# Minibinder design against a DUF3237 domain-containing protein

The target is a DUF3237 domain-containing protein from Bacillota.

Target sequence: MNFEEVLTVNVKIESAFDVKNDNGDSAVMILFTGDATGKYFEGNILPGGVDTQIIGKSGYKHTLSARYMIEGRDHTGENCRIFIENNGNFGNAPEGVLFRTYPKIITDSEALDFLNHALLVGEGYPAENGVIIKIFRAL

Starting binder: MLYTLELEIGGKKVRIYLWPFDEEESEDELEFSSVLVAVDELNEKGKLKKEVAFGIAKNVKVLKELLQ

Structure prediction before any mutation:
Amino acid sequence: MNFEEVLTVNVKIESAFDVKNDNGDSAVMILFTGDATGKYFEGNILPGGVDTQIIGKSGYKHTLSARYMIEGRDHTGENCRIFIENNGNFGNAPEGVLFRTYPKIITDSEALDFLNHALLVGEGYPAENGVIIKIFRAL
Amino acid sequence: MLYTLELEIGGKKVRIYLWPFDEEESEDELEFSSVLVAVDELNEKGKLKKEVAFGIAKNVKVLKELLQ
């Protein structure tokens, strides 16, 4: 199956809050800012983006779920918004990849309507300012 | 800012990622009042074997020479 990168999200980690629970799951909520770039879109992350991570006892089953809105311009020059819900897990990622994700995208861009219907996968990478999320669509 | 170090602890190779929320620098050290930390055990080939720890750590000092 062939994939095309459709969006790069540059995440800057700003703060976090946690609850550590020795008897079960712990949680970390990570607040972030940043921007998004790529062939099809350029814009910024709006306030309120949060990555909620759940860590099982002894590190077993570590998941993430991020929800955020980006705002900018599509490649035709039209203003639009892109909502992203990005769910994934840690472990079993290829070398150099922190995690794999399965994003859902909702956008009001006519030119980017294919993102509303695409099969999407994401990969997270370590980066100087935090993390980079690359989102790919199946062709 | 992301900082990475690799160490050997008890015969095991370990990679540590540090995403600090603050940073104070001296000649030889960085100090973080609060930092998001991931700790991974690596296999003999340097690939992820298992996740050891993930969370927020407080009052961390690290020697700059250990950072990548």
């Amino acid at each position: 199956m062939n994939f095309e990168e459709v969006l790069t999200v540059n995440v800057k980690i700003e703060s976090a809050f946690d609850v550590k629970n020795d008897n079960g799951d712990s949680a970390v909520m990570i607040l972030f800012t940043g921007d998004a770039t790529g062939k099809y879109f350029e814009g910024n992350i709006l306030p309120g983006g949060v990555d909620t991570q759940i860590i099982g006892k002894s590190g077993y089953k570590h998941t993430l779920s991020a929800r955020y809105m980006i705002e900018g311009r599509d490649h035709t020059g039209e203003n639009c918004r892109i909502f992203i819900e990005n769910n994934g897990n840690f472990g079993n990622a290829p070398e150099g990849v922190l995690f794999r994700t399965y994003p859902k995208i909702i956008t009001d861009s006519e030119a980017l309507d294919f993102l509303n219907h695409a099969l999407l996968v994401g990969e997270g990478y370590p980066a100087e300012n935090g993390v980079i999320i690359k989102i790919f669509r199946a062709l | 800012m992301l900082y990475t170090l690799e160490l050997e602890i008890g015969g095991k190779k370990v990679r540590i990622y540090l995403w600090p929320f603050d940073e104070e620098e001296s000649e030889d050290e960085l100090e973080f009042s609060s930092v998001l930390v991931a700790v991974d055990e690596l296999n003999e080939k340097g690939k992820l074997k298992k996740e050891v720890a993930f969370g927020i750590a407080k009052n961390v000092k690290v020697l700059k020479e250990l950072l990548q």

All structures and binding outcomes here are computed predictions, and none comes from an assay.

## Binder strands 2 and 3

Round 1 makes F21H in the starting design, the initial reference. Binder Phe21, on strand 2, lies against target Ile13, Glu14, Ser15 and Ala16. F21H is predicted to make a worse binder and is dropped. No reliable pose emerges, so contacts cannot explain the loss.

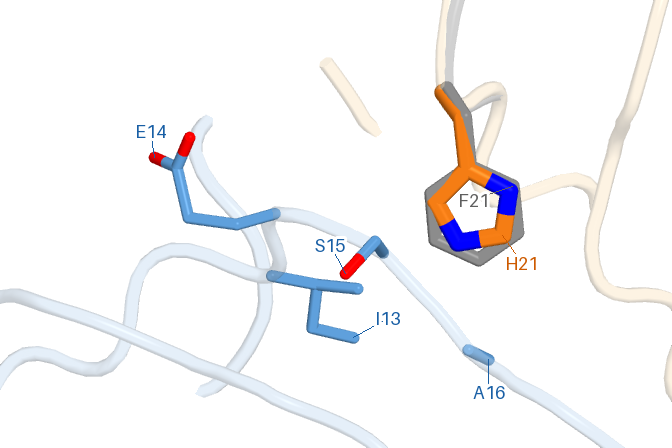
F21H overlaid on the earlier pose near target Ile13 to Ala16, with the old side chain gray, the new one orange and target residues blue. These views use one predicted model apiece and draw its polar contacts as dashes; the discussion ignores those that don't recur across predictions.

Round 2 tests W19N. Binder Trp19, also on strand 2, touches target Ile13, Leu98, Gly130 and Val131 and hydrogen-bonds to the Gly130 backbone. Computationally, the variant binds less well than the reference, which stays. Its placement is uncertain, but a small polar amide probably cannot cover the nonpolar surface that the indole does.

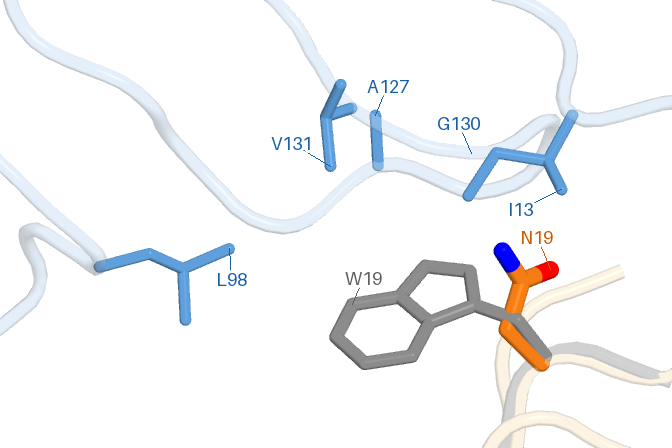
W19N overlaid on the earlier pose, with target Ile13, Leu98, Ala127, Gly130 and Val131.

Round 3 tries F21L, replacing the binder ring that lies along target Ile13 to Ala16. The modelled variant looks like a better binder and becomes the reference. Leu21 touches only target Ser15 and Ala16, suggesting that a compact hydrophobic side chain is enough here, although the reduced contact does not explain a gain.

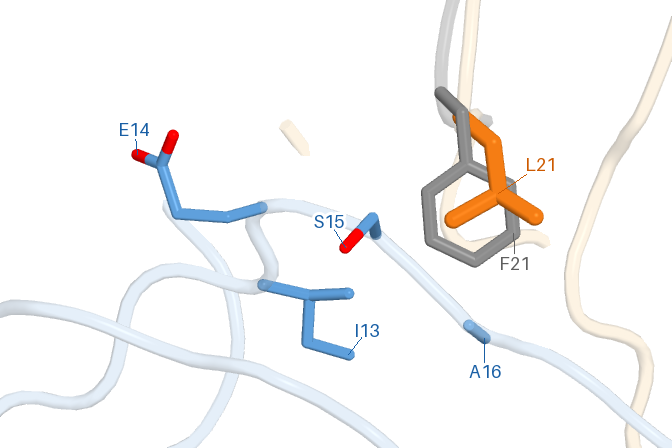
F21L beside target Ile13, Glu14, Ser15 and Ala16.

Round 4 introduces D40Y on binder strand 3, where Asp40 has no lasting target contact. The complex is predicted to form far more readily, and the mutation is kept. Tyr40 rests against target Leu98 and hydrogen-bonds to its backbone, so the gain likely comes from pairing a nonpolar ring with a hydroxyl that reaches the main chain. Binder Met1 also gains backbone hydrogen bonds to target Glu128 and Asn129, while binder Trp19 trades target Leu98 and Val131 for Pro126.

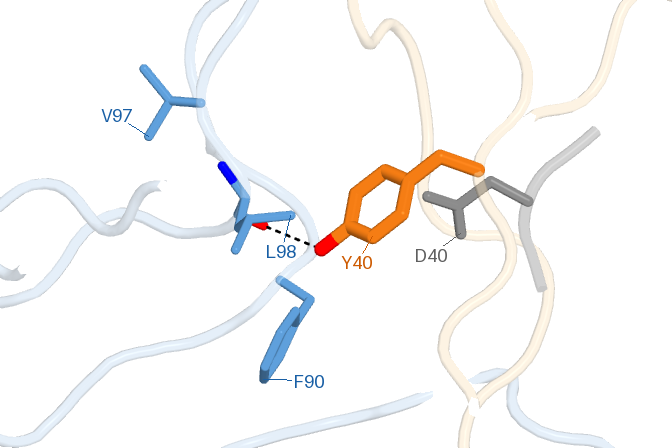
D40Y with target Phe90, Val97 and Leu98.

## The binder's N-terminal region and strands 2 to 4

Round 5 combines L2K/I56T. Binder Leu2 touches target Pro126 to Glu128, and binder Ile56, on strand 4, touches target Ala16, Phe17, Asp18 and Val28. The variant is expected to bind far worse and is discarded. Both positions keep their backbone hydrogen bonds, but Lys2 loses its packing, and Thr56 packs only against target Asp18, to which it also hydrogen-bonds. Lost hydrophobic contact is a plausible cause, though neither mutation is isolated.

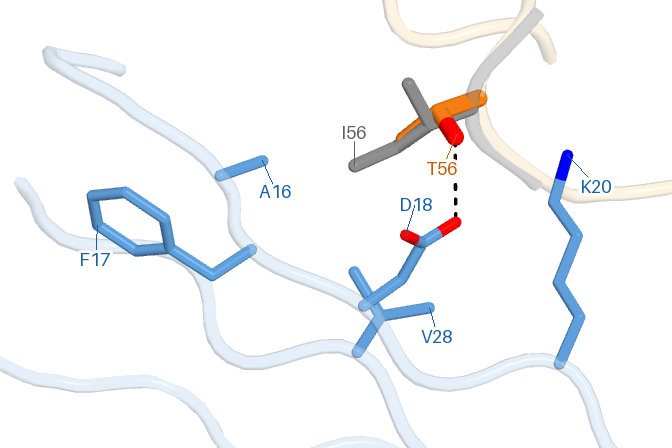
I56T with target Ala16, Phe17, Asp18, Lys20 and Val28.

Round 6 makes W19H. Binder Trp19 now contacts target Ile13, Pro126 and Gly130 and hydrogen-bonds to the Ala127 and Gly130 backbones. The mutation makes for a far worse predicted binder, so Trp19 stays. His19 touches target Ile13 and Asn129 without those hydrogen bonds, and binder Met1, Leu2 and Tyr17 also lose contacts. The smaller ring seems unable to hold the target loop as the indole does.

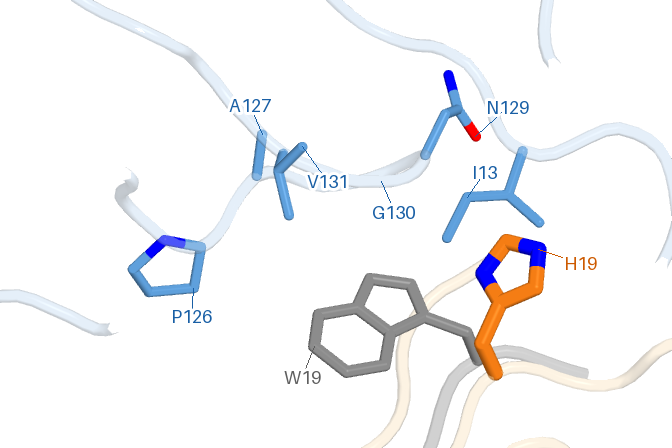
W19H among target Ile13, Pro126, Ala127, Asn129, Gly130 and Val131.

Round 7 tests L5V on binder strand 1, where Leu5 makes no consistent target contact. In the calculation, the variant binds comparably to the reference and is not adopted. Val5 does not engage the target either, which probably explains why the shorter side chain matters little.

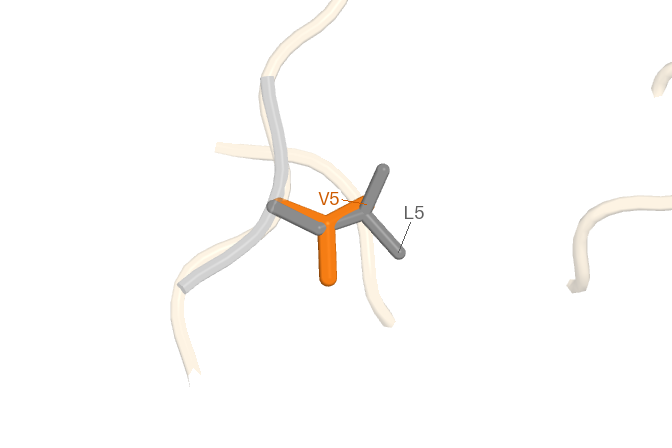
L5V, with no target residue near enough to draw.

Round 8 combines M1R/Y17Q/Y40H/I56G. Binder Met1 hydrogen-bonds through its backbone to target Glu128 and Asn129. Binder Tyr17 touches target Leu98 and Pro126, Tyr40 holds target Leu98, and Ile56 covers target Ala16 to Asp18 and Val28. The modelled variant looks far worse than the reference and is dropped. It has no dependable pose. Removing nonpolar surface at several sites probably undermines the interface, but no single mutation can be blamed.

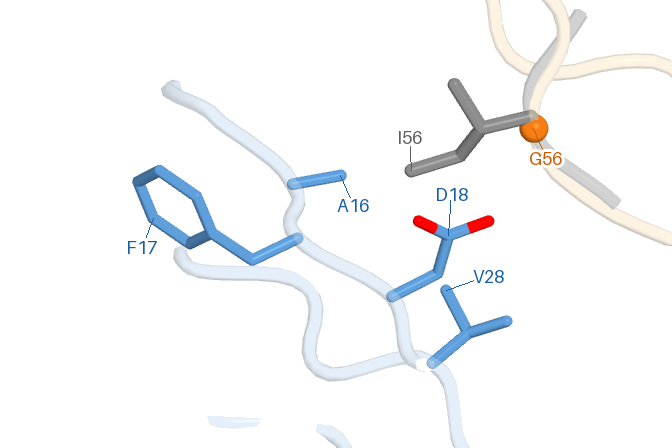
I56G overlaid on the earlier pose, with target Ala16, Phe17, Asp18 and Val28.

Round 9 introduces F54W on binder strand 4, where Phe54 sits against target Val28, Gln53, Ile55 and His62. The complex is predicted to form less readily, and Phe54 is retained. Trp54 hydrogen-bonds to target Gln53 and reaches Phe90 but leaves Val28 and Ile55, while binder Leu36 loses target Ile30. The larger ring may fit this aliphatic patch poorly, at a cost that the new hydrogen bond does not repay.

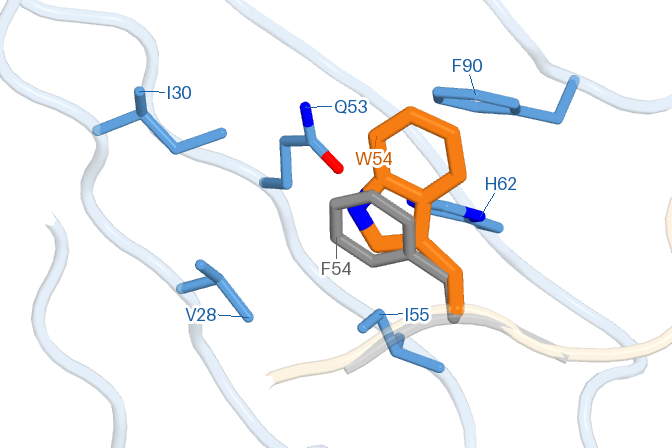
F54W with target Val28, Ile30, Gln53, Ile55, His62 and Phe90.

Round 10 makes E23V/K47L/E51L/L66D. Binder Glu51, on strand 4, hydrogen-bonds to target His62 and touches both it and Phe90. Binder Lys47 only grazes target Gly96, and binder Glu23 and Leu66 have no stable target contact. The variant is expected to bind better, and all four mutations carry forward.

Leu51 keeps only target Phe90, and the other new residues engage no more than the old ones. Binder Trp19 loses target Pro126 and its bond to Ala127, and binder Phe54 loses target Ile55. Leucine may suit the Phe90 ring better than a carboxylate does, but the contacts do not clearly explain the gain, and the credit belongs to the set.

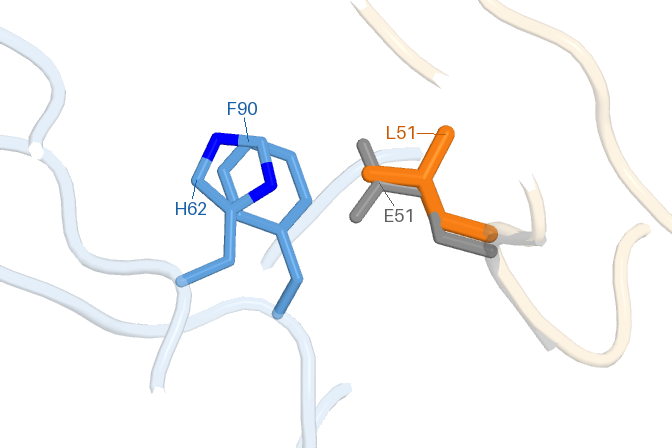
E51L beside target His62 and Phe90.

## Binder strand 2 and positions outside the interface

Round 11 tests Y17N. Binder Tyr17, on strand 2, lies across target Leu98 and Pro126. Y17N makes for a far worse predicted binder and is not kept. The variant cannot be placed reliably on the target. Asparagine is probably too short and polar to bridge these nonpolar residues as an aromatic ring does.

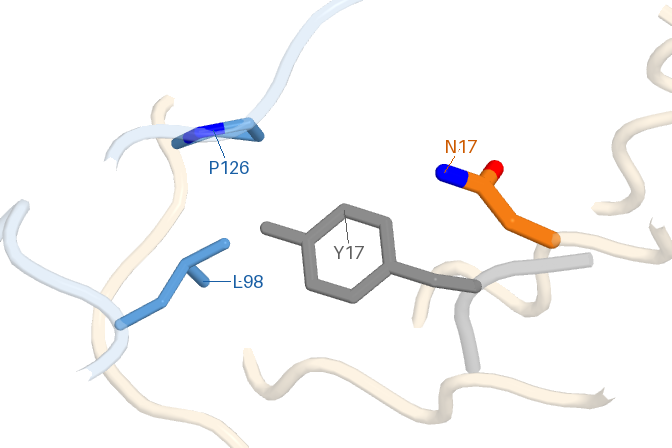
Y17N overlaid on the earlier pose, with target Leu98 and Pro126.

Round 12 makes L30V on binder strand 3, where Leu30 has no persistent target contact. Computed binding is comparable to that of the reference, which stays. Val30 also remains out of the interface, and a new contact between binder Trp19 and target Val131 brings no evident benefit.

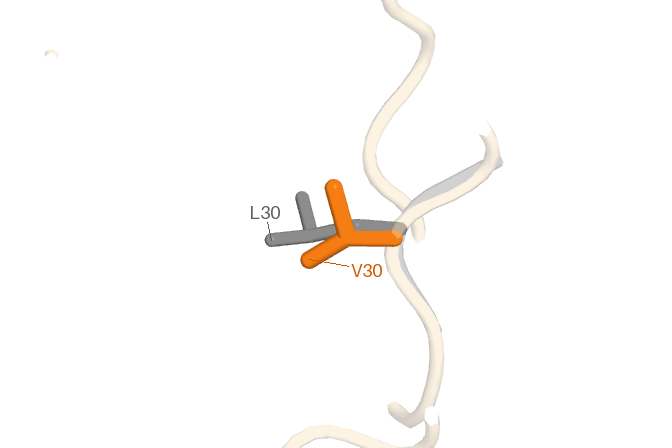
L30V, with no target residue within drawing range.

Round 13 tries I9V on binder strand 1, where Ile9 does not regularly meet the target. The modelled variant looks neither better nor worse, so Ile9 remains. Val9 forms no lasting target contact either, and losing a methylene here appears to be tolerated.

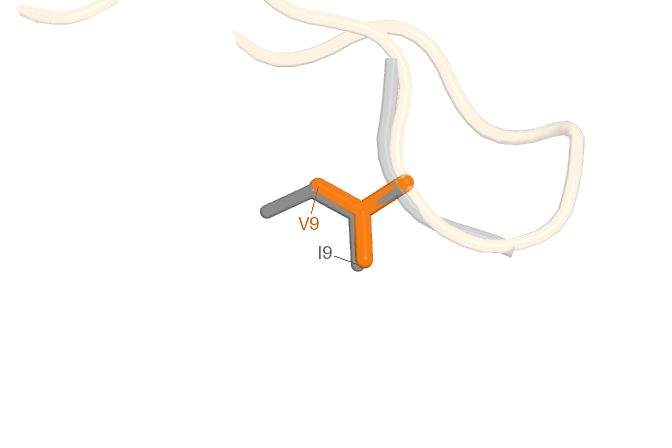
I9V, with no target residue close enough to show.

Round 14 introduces L21K where binder Leu21 touches target Ser15 and Ala16. The complex is predicted to form about as readily, and the reference is unchanged. Lys21 hydrogen-bonds to the target Glu14 backbone, and binder Trp19 regains its bond to target Ala127. These polar contacts may offset the lost packing.

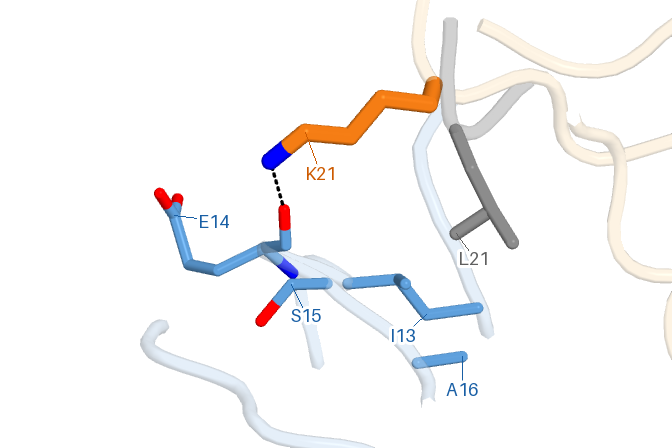
L21K with target Ile13, Glu14, Ser15 and Ala16.

## Target surfaces around Pro126, Ser15 and Leu98

Round 15 combines L2P/L7K. Binder Leu2 lies along target Pro126 to Glu128 and shares a backbone hydrogen bond with Glu128, while binder Leu7, on strand 1, lacks steady contact. The variant is expected to bind better and becomes the reference.

Pro2 keeps target Pro126 and Ala127, and Lys7 stays out of the interface. Binder positions 1 and 2 lose their backbone bonds to target Glu128, but Met1 gains target Pro126 and Trp19 bonds to the target Ala127 backbone. Proline has no amide hydrogen to donate, yet it may stiffen the terminus in a useful shape. Its effect cannot be separated from that of L7K.

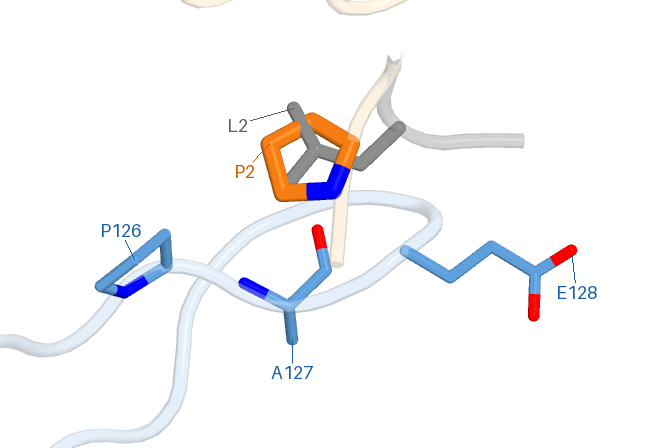
L2P beside target Pro126, Ala127 and Glu128.

Round 16 makes L21F, restoring the starting residue where binder Leu21 meets target Ser15 and Ala16. This makes for an essentially unchanged predicted binder, and Leu21 stays. Phe21 again spans target Ile13 to Ala16, and binder Phe54 picks up target Ile30. Leucine's advantage in round 3 may therefore depend on the surrounding sequence.

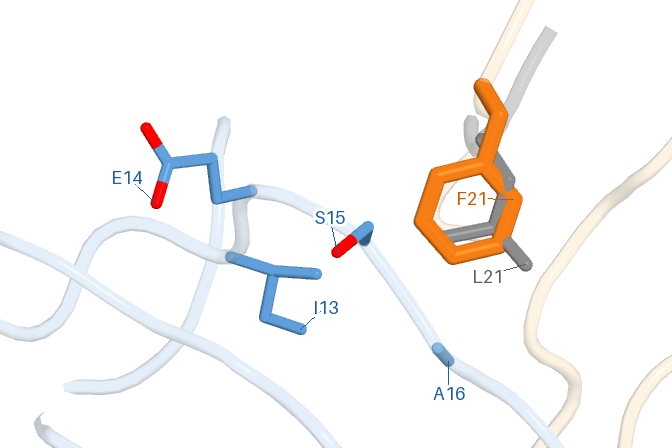
L21F along target Ile13, Glu14, Ser15 and Ala16.

Round 17 tests M1Q, where binder Met1 rests on target Pro126. Computationally, the variant binds comparably to the reference and is not carried forward. Gln1 only brushes target Pro126 to Glu128, which suggests that the methionine's packing contributes little.

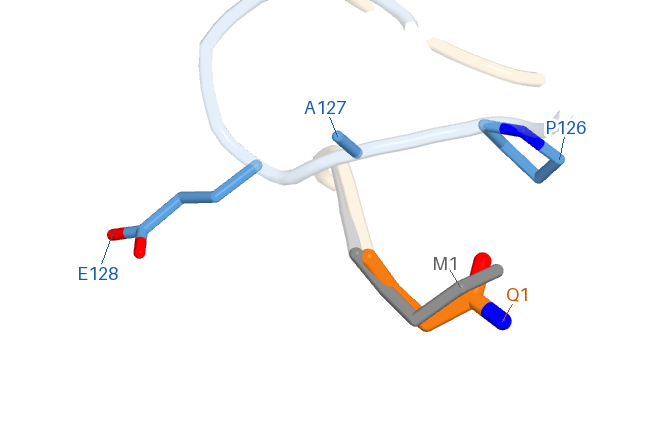
M1Q near target Pro126, Ala127 and Glu128.

Round 18 tries Y40V. Binder Tyr40 lies against target Leu98 and hydrogen-bonds to its backbone. The modelled variant looks like a worse binder, so Tyr40 stays. Val40 scarcely reaches Leu98, and binder Met1, Tyr17 and Leu48 lose target Pro126, Leu98 and Val97, respectively. New contacts elsewhere, with target Pro126 and Ile30, apparently do not compensate. As in round 4, tyrosine's reach and hydroxyl seem to matter.

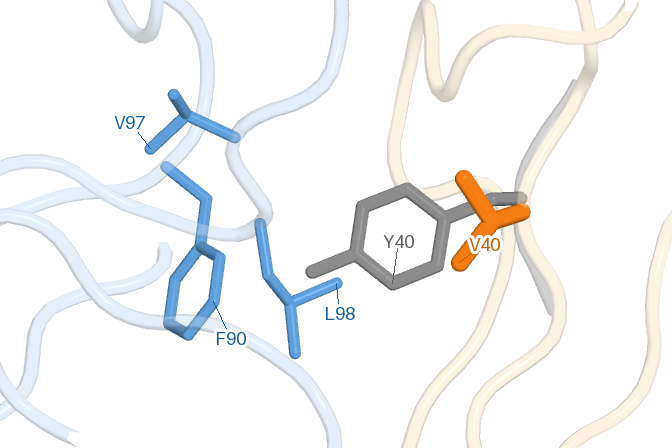
Y40V with target Phe90, Val97 and Leu98.

## The whole interface

The best design is the reference from round 15, carrying L2P/L7K/F21L/E23V/D40Y/K47L/E51L/L66D. It is predicted to bind far better than the start, with a confidently modelled interface.

Final binder: MPYTLEKEIGGKKVRIYLWPLDVEESEDELEFSSVLVAVYELNEKGLLKKLVAFGIAKNVKVLKEDLQ

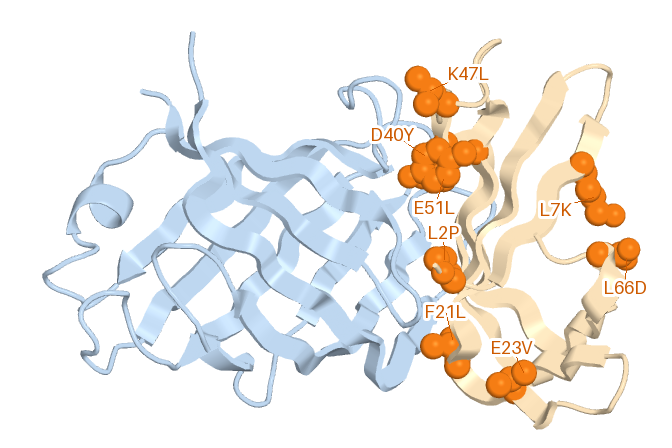
The final complex, with the target pale blue, the binder pale orange and side chains that differ from the start as orange spheres.

The predictions favor aromatic binder residues against the target's nonpolar patches: Tyr17 across Leu98 and Pro126, Trp19 between Ile13 and the Ala127 to Gly130 loop, and Tyr40 on Leu98. Trp19 and Tyr40 also hydrogen-bond to the target backbone. On binder strand 4, they favor Phe54 against target Val28, Gln53 and His62. Hydrophobic Leu51 by target Phe90, Ile56 along target Ala16 to Asp18, and Pro2 by target Pro126 are supported only by combined mutations.

Binder position 21 accepts leucine, phenylalanine or lysine, position 1 accepts glutamine, and valine at 5, 9 or 30 changes little. The predictions disfavor histidine at 21, tryptophan at 54, making positions 2 and 56 polar together, and above all trading the aromatic rings at 17, 19 or 40 for smaller side chains.